Side-chain swaps in a nanobody against PqqD

The target is coenzyme PQQ synthesis protein D (PqqD) from Streptomyces: MLVEPETVALVREDGTLQLESARTGSTYLCGPMGTAIWIALQQHAGHVEPAVEVLAVRWNRNPRWLRADFDTFIGELQDADLVSVVE

The starting nanobody, numbered sequentially along its chain, is: QVQLQESGGGLVQPGGSLRLSCAASGSISSFSTVGWYRQAPGKQREQVATIISNGNTVYADSVKGRFTISRDNAKNTVYLQMNSLKPEDTAVYYCNAVRGFFSENPDESWGQGTQVTVSS

Here is the predicted structure of the unmutated complex.
Amino acid sequence: MLVEPETVALVREDGTLQLESARTGSTYLCGPMGTAIWIALQQHAGHVEPAVEVLAVRWNRNPRWLRADFDTFIGELQDADLVSVVE
Amino acid sequence: QVQLQESGGGLVQPGGSLRLSCAASGSISSFSTVGWYRQAPGKQREQVATIISNGNTVYADSVKGRFTISRDNAKNTVYLQMNSLKPEDTAVYYCNAVRGFFSENPDESWGQGTQVTVSS
């Protein structure tokens, strides 16, 4: 699942992200985990699988459950019109 | 907040089957995750099965191939079909639903739990 930002990402004082659609004005205030997932996706050009693989090792997490976390996050951003997905 | 109520637990022999239901007081179609956790005596609660908003399912390795999670959005109900039950499946099973899981203010609901006992 590829994240294609039409959104502005702003870093808040606590280090978490505010995501905002330039098209719709929709906003999403990330928690710490959502912020970390966004950063990992940007570090891997929006490619979900390599981002999951790196973080599963770093966080000592089961990669299937971590992939579900990534897909959940991306789904929440899609529902808020903050990202689009290219298969 | 939605209210969640589990049902369908009970006593079953090894190799048997049970179907758990989780009835929600409101719409579950907008939740980012719905799923089942379980907690055996003296153990930490563990995630068993989850449906994410895109429809994909994830299972714990210990139940994969034996348990199936599903949902019926028209009835606002989540199901867990448990086949080939083993004594190690004995636990209290909890239904869980989360909206905005990765936001700064997640909206999370838990049921009160239903006991499943697998014993010969």
């Amino acid at each position: 699942m590829l994240v294609e930002p039409e959104t502005v990402a702003l870093v808040r004082e606590d280090g978490t992200l505010q995501l905002e659609s330039a098209r719709t004005g929709s906003t999403y205030l990330c928690g710490p985990m959502g912020t970390a997932i966004w950063i990992a996706l940007q570090q891997h050009a929006g490619h979900v699988e390599p981002a999951v693989e790196v973080l599963a090792v770093r966080w000592n997490r089961n990669p299937r459950w971590l992939r579900a976390d990534f897909d959940t996050f991306i789904g929440e951003l899609q529902d808020a019109d903050l990202v689009s997905v290219v298969e | 907040q939605v209210q969640l109520q589990e049902s369908g637990g009970g006593l079953v022999q090894p190799g048997g089957s049970l179907r758990l239901s989780c009835a929600a007081s409101g719409s579950i179609s907008s939740f980012s995750t719905v799923g089942w956790y379980r907690q055996a005596p003296g153990k930490q609660r563990e995630q068993v099965a989850t449906i994410i908003s895109n429809g994909n399912t994830v299972y714990a390795d210990s139940v994969k191939g034996r348990f199936t999670i599903s949902r019926d959005n028209a009835k606002n109900t989540v199901y867990l079909q448990m086949n080939s039950l083993k004594p190690e499946d004995t636990a209290v099973y909890y239904c869980n639903a989360v909206r905005g899981f990765f936001s700064e203010n997640p909206d999370e609901s838990w049921g009160q739990g239903t006991q499943v006992t697998v014993s010969s």

Every structure and binding outcome here is a computed prediction, and none is measured experimentally.

1. We begin with S to K at position 32, in the binder's CDR1, and the predicted interaction suffers. Serine hydrogen-bonds to target E76. Lysine still touches E76 but trades that bond for a salt bridge with target D79, while binder F102 loses its own backbone bond to E76. The new bridge apparently cannot repay those losses. The starting design remains the reference, our best design so far.

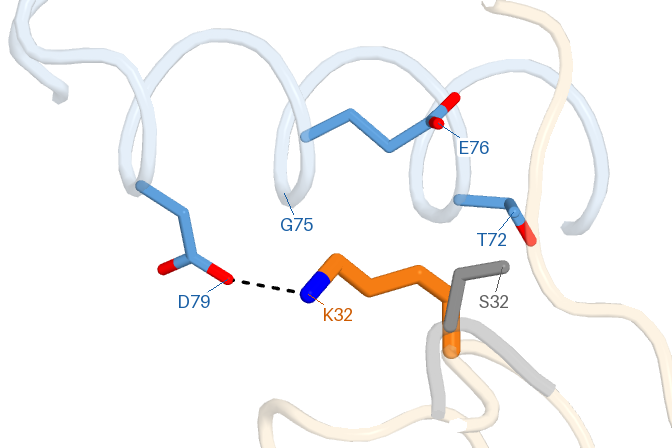
S to K at position 32, with the old side chain gray, the new one orange, and target T72, G75, E76 and D79 blue. Throughout, dashed lines are the polar contacts of just the one model drawn; the discussion ignores those that don't recur across predictions.

2. With E to P at position 104, in CDR3, the variant is probably a much weaker binder than the reference. Glutamate forms a salt bridge with target R12 and a backbone hydrogen bond with target L29. Proline has neither the charge nor a backbone NH, which may explain why no reliable binding arrangement emerges.

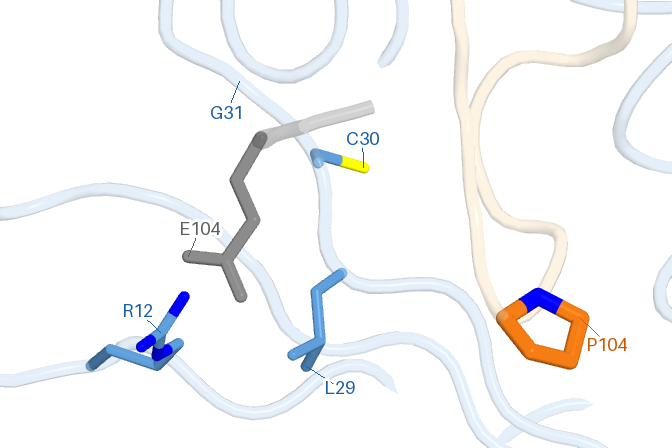
E to P at position 104, overlaid on the earlier pose beside target R12, L29, C30 and G31.

3. Swapping S to P at position 53, in CDR2, should make binding tighter. Serine has no lasting contact, whereas proline rests against T72 and G75 on a target helix. Glycine has no side chain, so it plausibly leaves room for this compact ring. The variant becomes the reference.

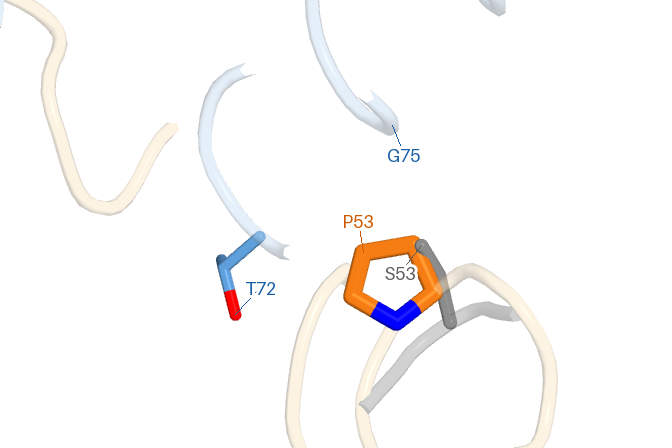
S to P at position 53, beside target T72 and G75.

4. F to S at position 102, in CDR3: predicted binding deteriorates sharply. Phenylalanine nestles among target M33, G34, I37, D69, T72 and F73, a largely hydrophobic pocket between helices. Small, polar serine presumably leaves that pocket empty, and the binder can no longer be placed with confidence.

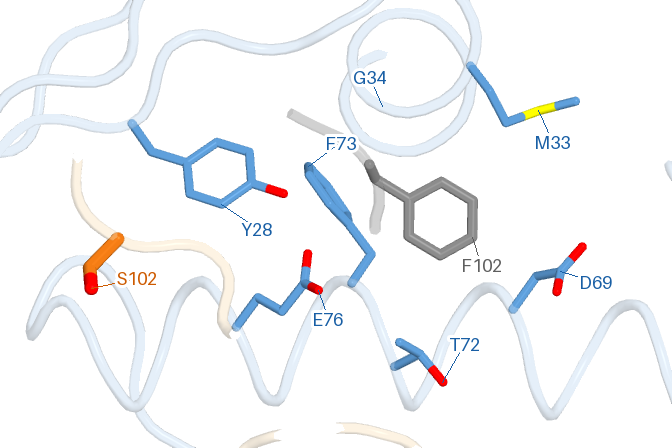
F to S at position 102, overlaid on the earlier pose near target M33, G34, T72 and F73.

5. With F to W at position 101, also in CDR3, the modelled interaction suffers. Both residues hydrogen-bond to target E76 through their backbone, so the contacts do not explain the loss.

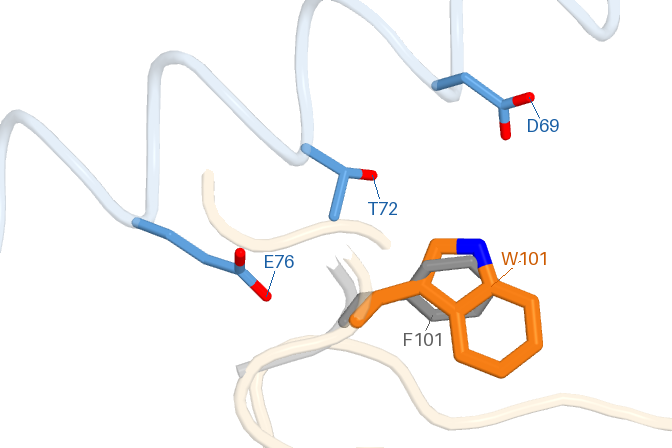
F to W at position 101, beside target D69, T72 and E76.

6. R to N at position 99, in CDR3, probably gives a much weaker binder than the reference. Arginine only grazes target E76, and asparagine makes no stable contact. Elsewhere, binder S32 lets go of E76 while binder F31 meets target D79. Arginine may act indirectly, shaping the loop or offering positive charge to an acidic surface.

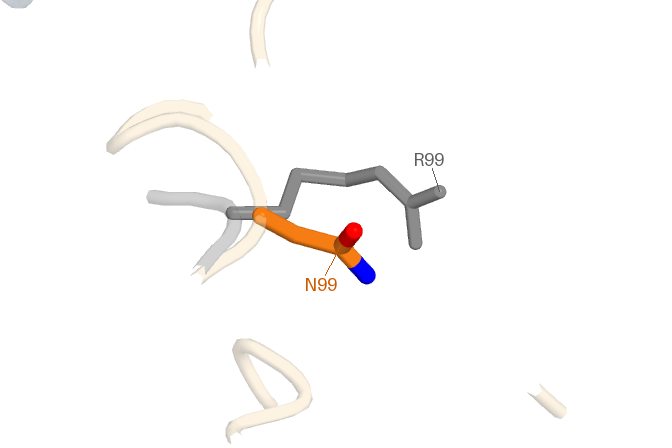
R to N at position 99, with the old binder overlaid on the new pose and no target residue near enough to draw.

7. Swapping I to L at position 52, in CDR2, should make binding much weaker. Isoleucine lies against target D71, whereas leucine meets target A68. Binder V58 loses A68, and binder T33 and F102 lose contacts with target T72 and E76, respectively. Simply moving a branch point seems enough to disturb the fit along this helix.

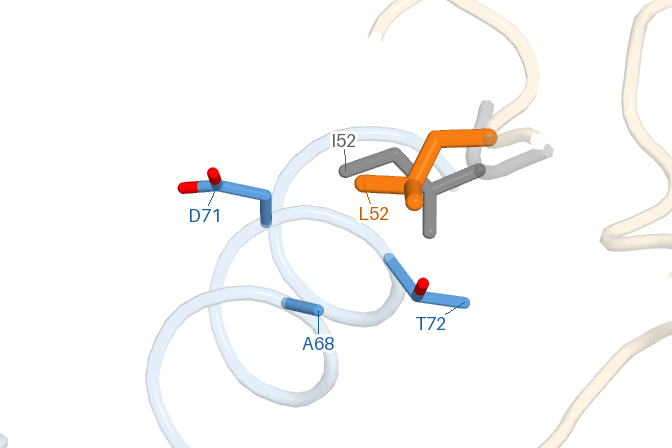
I to L at position 52, beside target A68, D71 and T72.

8. P to H at position 53: predicted binding deteriorates versus the reference. Histidine keeps target G75 and hydrogen-bonds to target D79, but gives up T72. Binder F102 also loses backbone bonds to target Y28 and E76. As in trial 1, a new bond to D79 seems poor compensation, and proline stays.

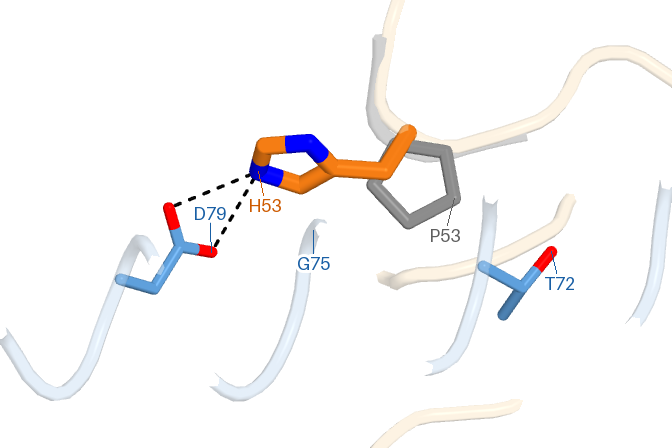
P to H at position 53, beside target T72, G75 and D79.

9. With S to F at position 103, in CDR3, the computed interaction suffers badly. Serine sits against target Y28 and bonds to it through the backbone. Phenylalanine instead pairs its backbone with target L29, and binder E104 loses its salt bridge to target R12. The bulky ring probably displaces this stretch of loop.

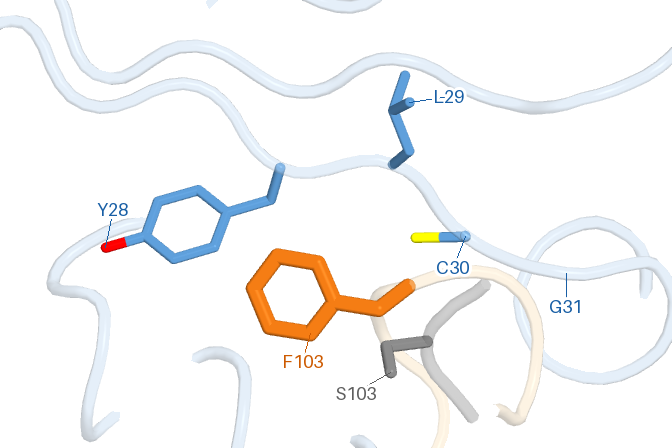
S to F at position 103, beside target Y28, L29, C30 and G31.

10. F to D at position 102 probably gives a far weaker binder than the reference. Where phenylalanine fills the target's pocket, aspartate yields no trustworthy complex. Burying a negative charge there, near target D69 and E76, is likely to be costly.

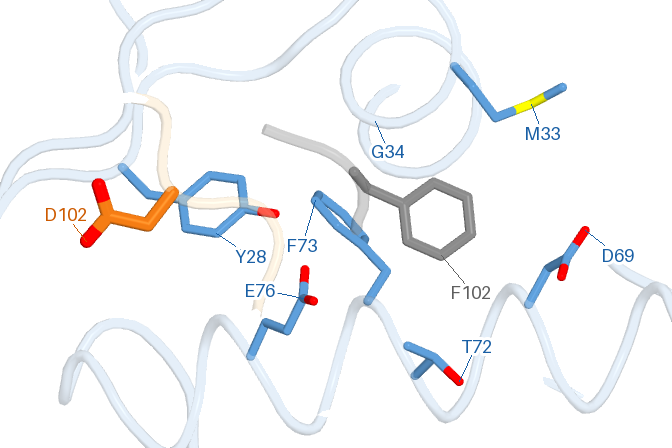
F to D at position 102, overlaid on the earlier pose near target M33, D69, F73 and E76.

11. Swapping G to M at position 100, in CDR3, should make binding much weaker. Glycine's backbone hydrogen-bonds to target E76. With methionine the binder's placement is uncertain, leaving us no new contacts from which to read a cause.

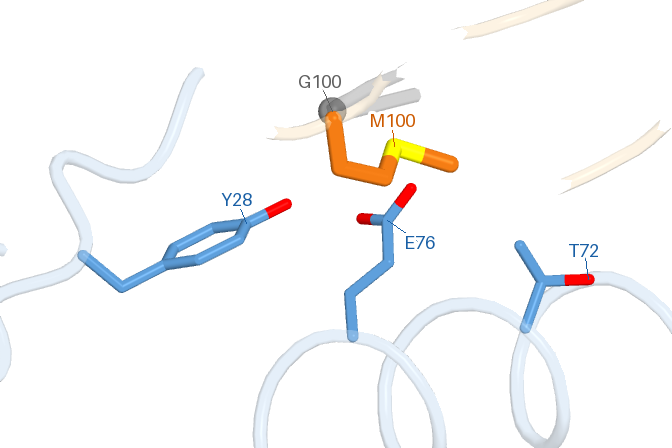
G to M at position 100, overlaid on the earlier pose beside target Y28, T72 and E76.

12. F to R at position 101: predicted binding improves, and this becomes the reference. Phenylalanine's backbone bond to target E76 gives way to glancing contact with target D69 and E76. Binder S32 and T33 lose their contacts, while binder F31 gains target D79. These changes hardly explain the improvement, though attraction between arginine and the acidic helix might.

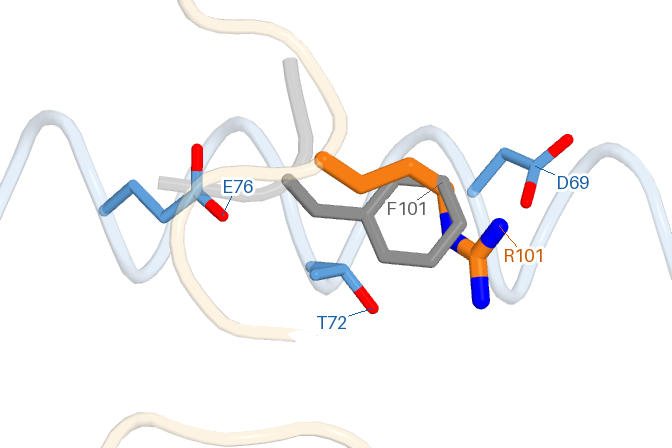
F to R at position 101, beside target D69, T72 and E76.

13. With F to W at position 102, the predicted interaction suffers greatly. Tryptophan keeps most pocket contacts, loses target G34, and adds hydrogen bonds to target T72 and the backbone of D69. Despite those bonds, the larger ring may fit the pocket poorly.

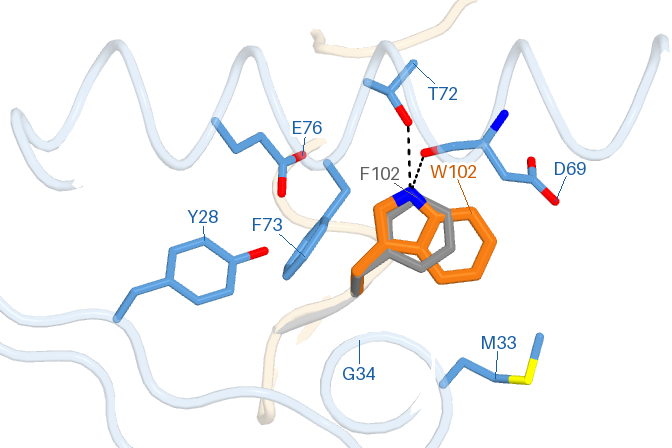
F to W at position 102, near target M33, G34, D69, T72 and F73.

14. G to R at position 100 probably gives a much stronger binder, and it becomes the reference. The backbone bond to target E76 persists. Binder S32 and T33 regain target E76 and T72, while binder F31 and F102 release target D79 and G34, respectively. Since methionine fares so differently, positive charge is a likelier cause than length, although no new salt bridge appears.

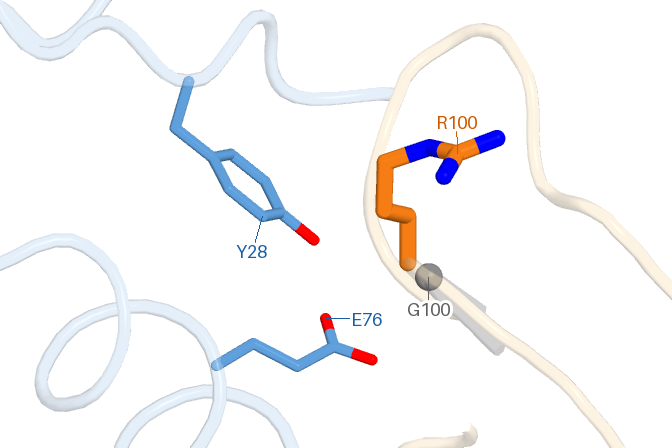
G to R at position 100, beside target Y28 and E76.

15. Swapping F to M at position 102 should make binding much weaker. Methionine preserves the backbone bonds but no longer reaches target I37. Binder R101 gains a salt bridge with target D69, while binder E104 comes near the like-charged target D14. A flexible chain seems a poor substitute for the flat ring.

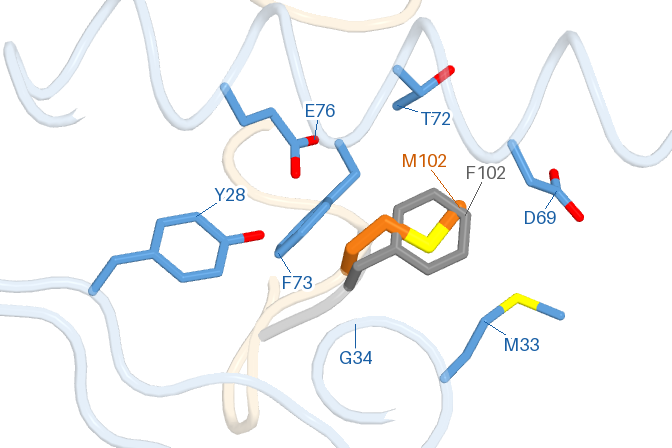
F to M at position 102, near target M33, D69, T72 and F73.

16. F to L at position 102: predicted binding deteriorates, though less than with the earlier swaps here. Leucine keeps target M33, I37, T72 and F73 and adds G34, but loses D69 and the backbone bond to Y28. Binder R101 again bridges to target D69. Leucine's hydrophobic bulk appears to replace the ring only in part.

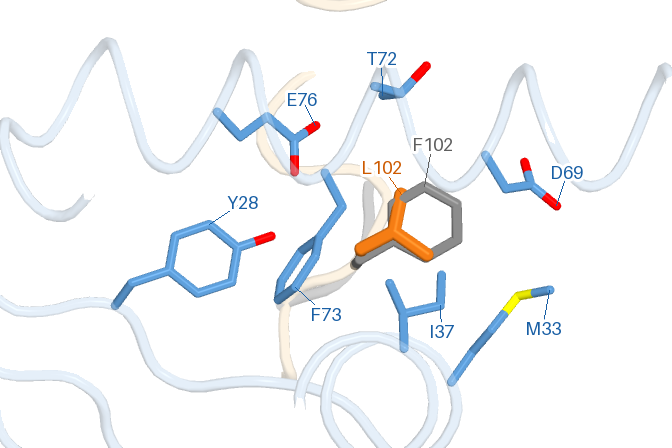
F to L at position 102, near target M33, I37, T72 and F73.

17. With R to I at position 100, the modelled interaction suffers. Isoleucine keeps the backbone bond to target E76 and adds contact with target Y28. That extra packing seems worth less than arginine's charge, and the reference stands.

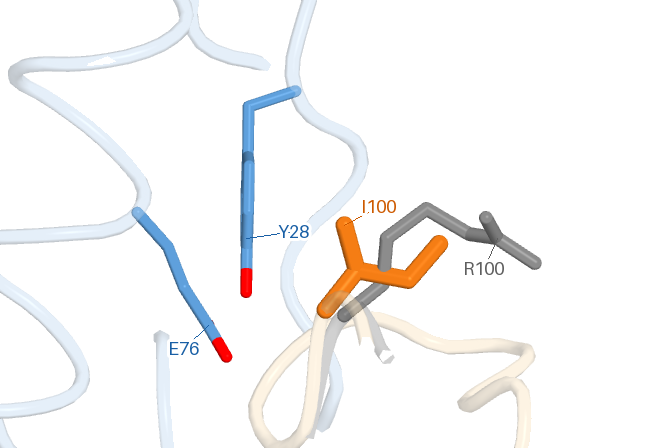
R to I at position 100, beside target Y28 and E76.

18. R to S at position 101 probably gives a far weaker binder. In the current reference, arginine leans on target T72 and bonds to target E76 through its backbone. Serine adds a side-chain bond to E76 but leaves T72, and binder P53 and F102 lose target G75 and E76, respectively. Both reach and charge may matter here.

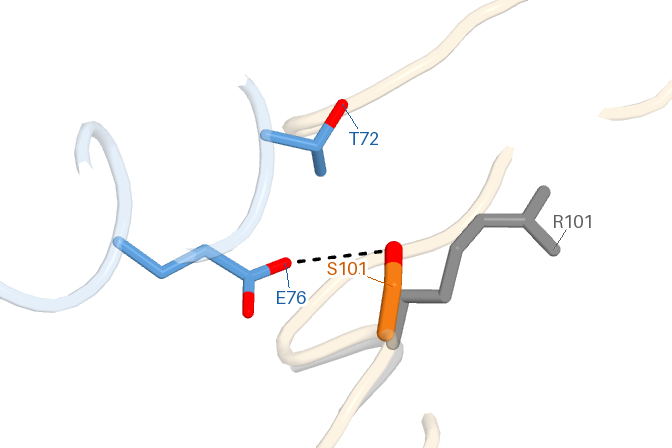
R to S at position 101, beside target T72 and E76.

19. Swapping V to Y at position 58, in CDR2, should make binding weaker. Valine touches target R64, W65 and A68. Tyrosine exchanges R64 for target R67 and D71, hydrogen-bonding to the latter. However, binder P53 loses target T72 and G75, and binder Y59 its backbone bond to R64. The larger ring may lever CDR2 off the helix, and valine stays.

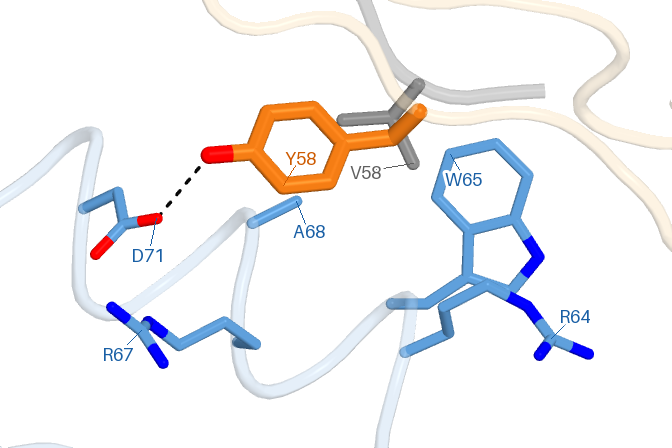
V to Y at position 58, beside target R64, W65, R67, A68 and D71.

The best design overall comes from trial 14 and carries S to P at position 53, G to R at position 100 and F to R at position 101. It is predicted to bind far better than the start, with a confidently modelled interface.

Its sequence is: QVQLQESGGGLVQPGGSLRLSCAASGSISSFSTVGWYRQAPGKQREQVATIIPNGNTVYADSVKGRFTISRDNAKNTVYLQMNSLKPEDTAVYYCNAVRRRFSENPDESWGQGTQVTVSS

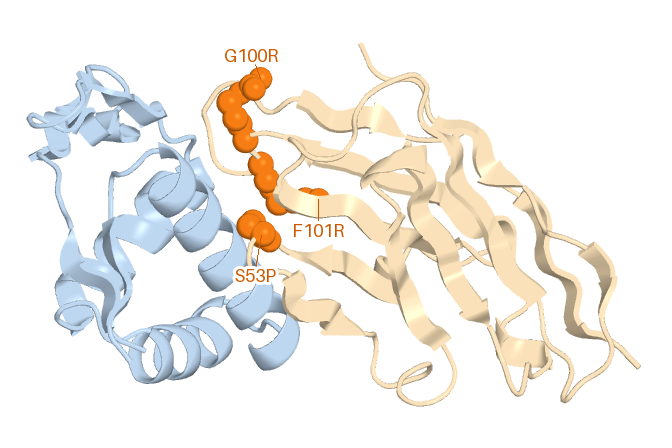
The final complex, with the target pale blue, the binder pale orange, and the side chains that differ from the start as orange spheres.

So what does this target want? Above all, the predictions favor phenylalanine at binder position 102, seated among target M33, I37 and F73, with its backbone bonded to target G31. Polar, charged, aliphatic and larger aromatic replacements all fall short. They also favor arginine at binder positions 99, 100 and 101, plausibly to complement the acidic helix bearing target D69 and E76. Along the target's strands, they prefer a small serine at position 103 against target Y28, and glutamate at position 104 to engage target R12 and L29.

Outside CDR3, the predictions favor serine at position 32, bonded to target E76, and compact nonpolar side chains, binder I52, P53 and V58, along the helix. They argue against extra bulk at positions 32, 53, 58 and 103, altered branching at 52, and proline at 104. Be wary, too, of a new hydrogen bond or salt bridge that comes at the expense of existing contacts, since that exchange repeatedly accompanies weaker predicted binding.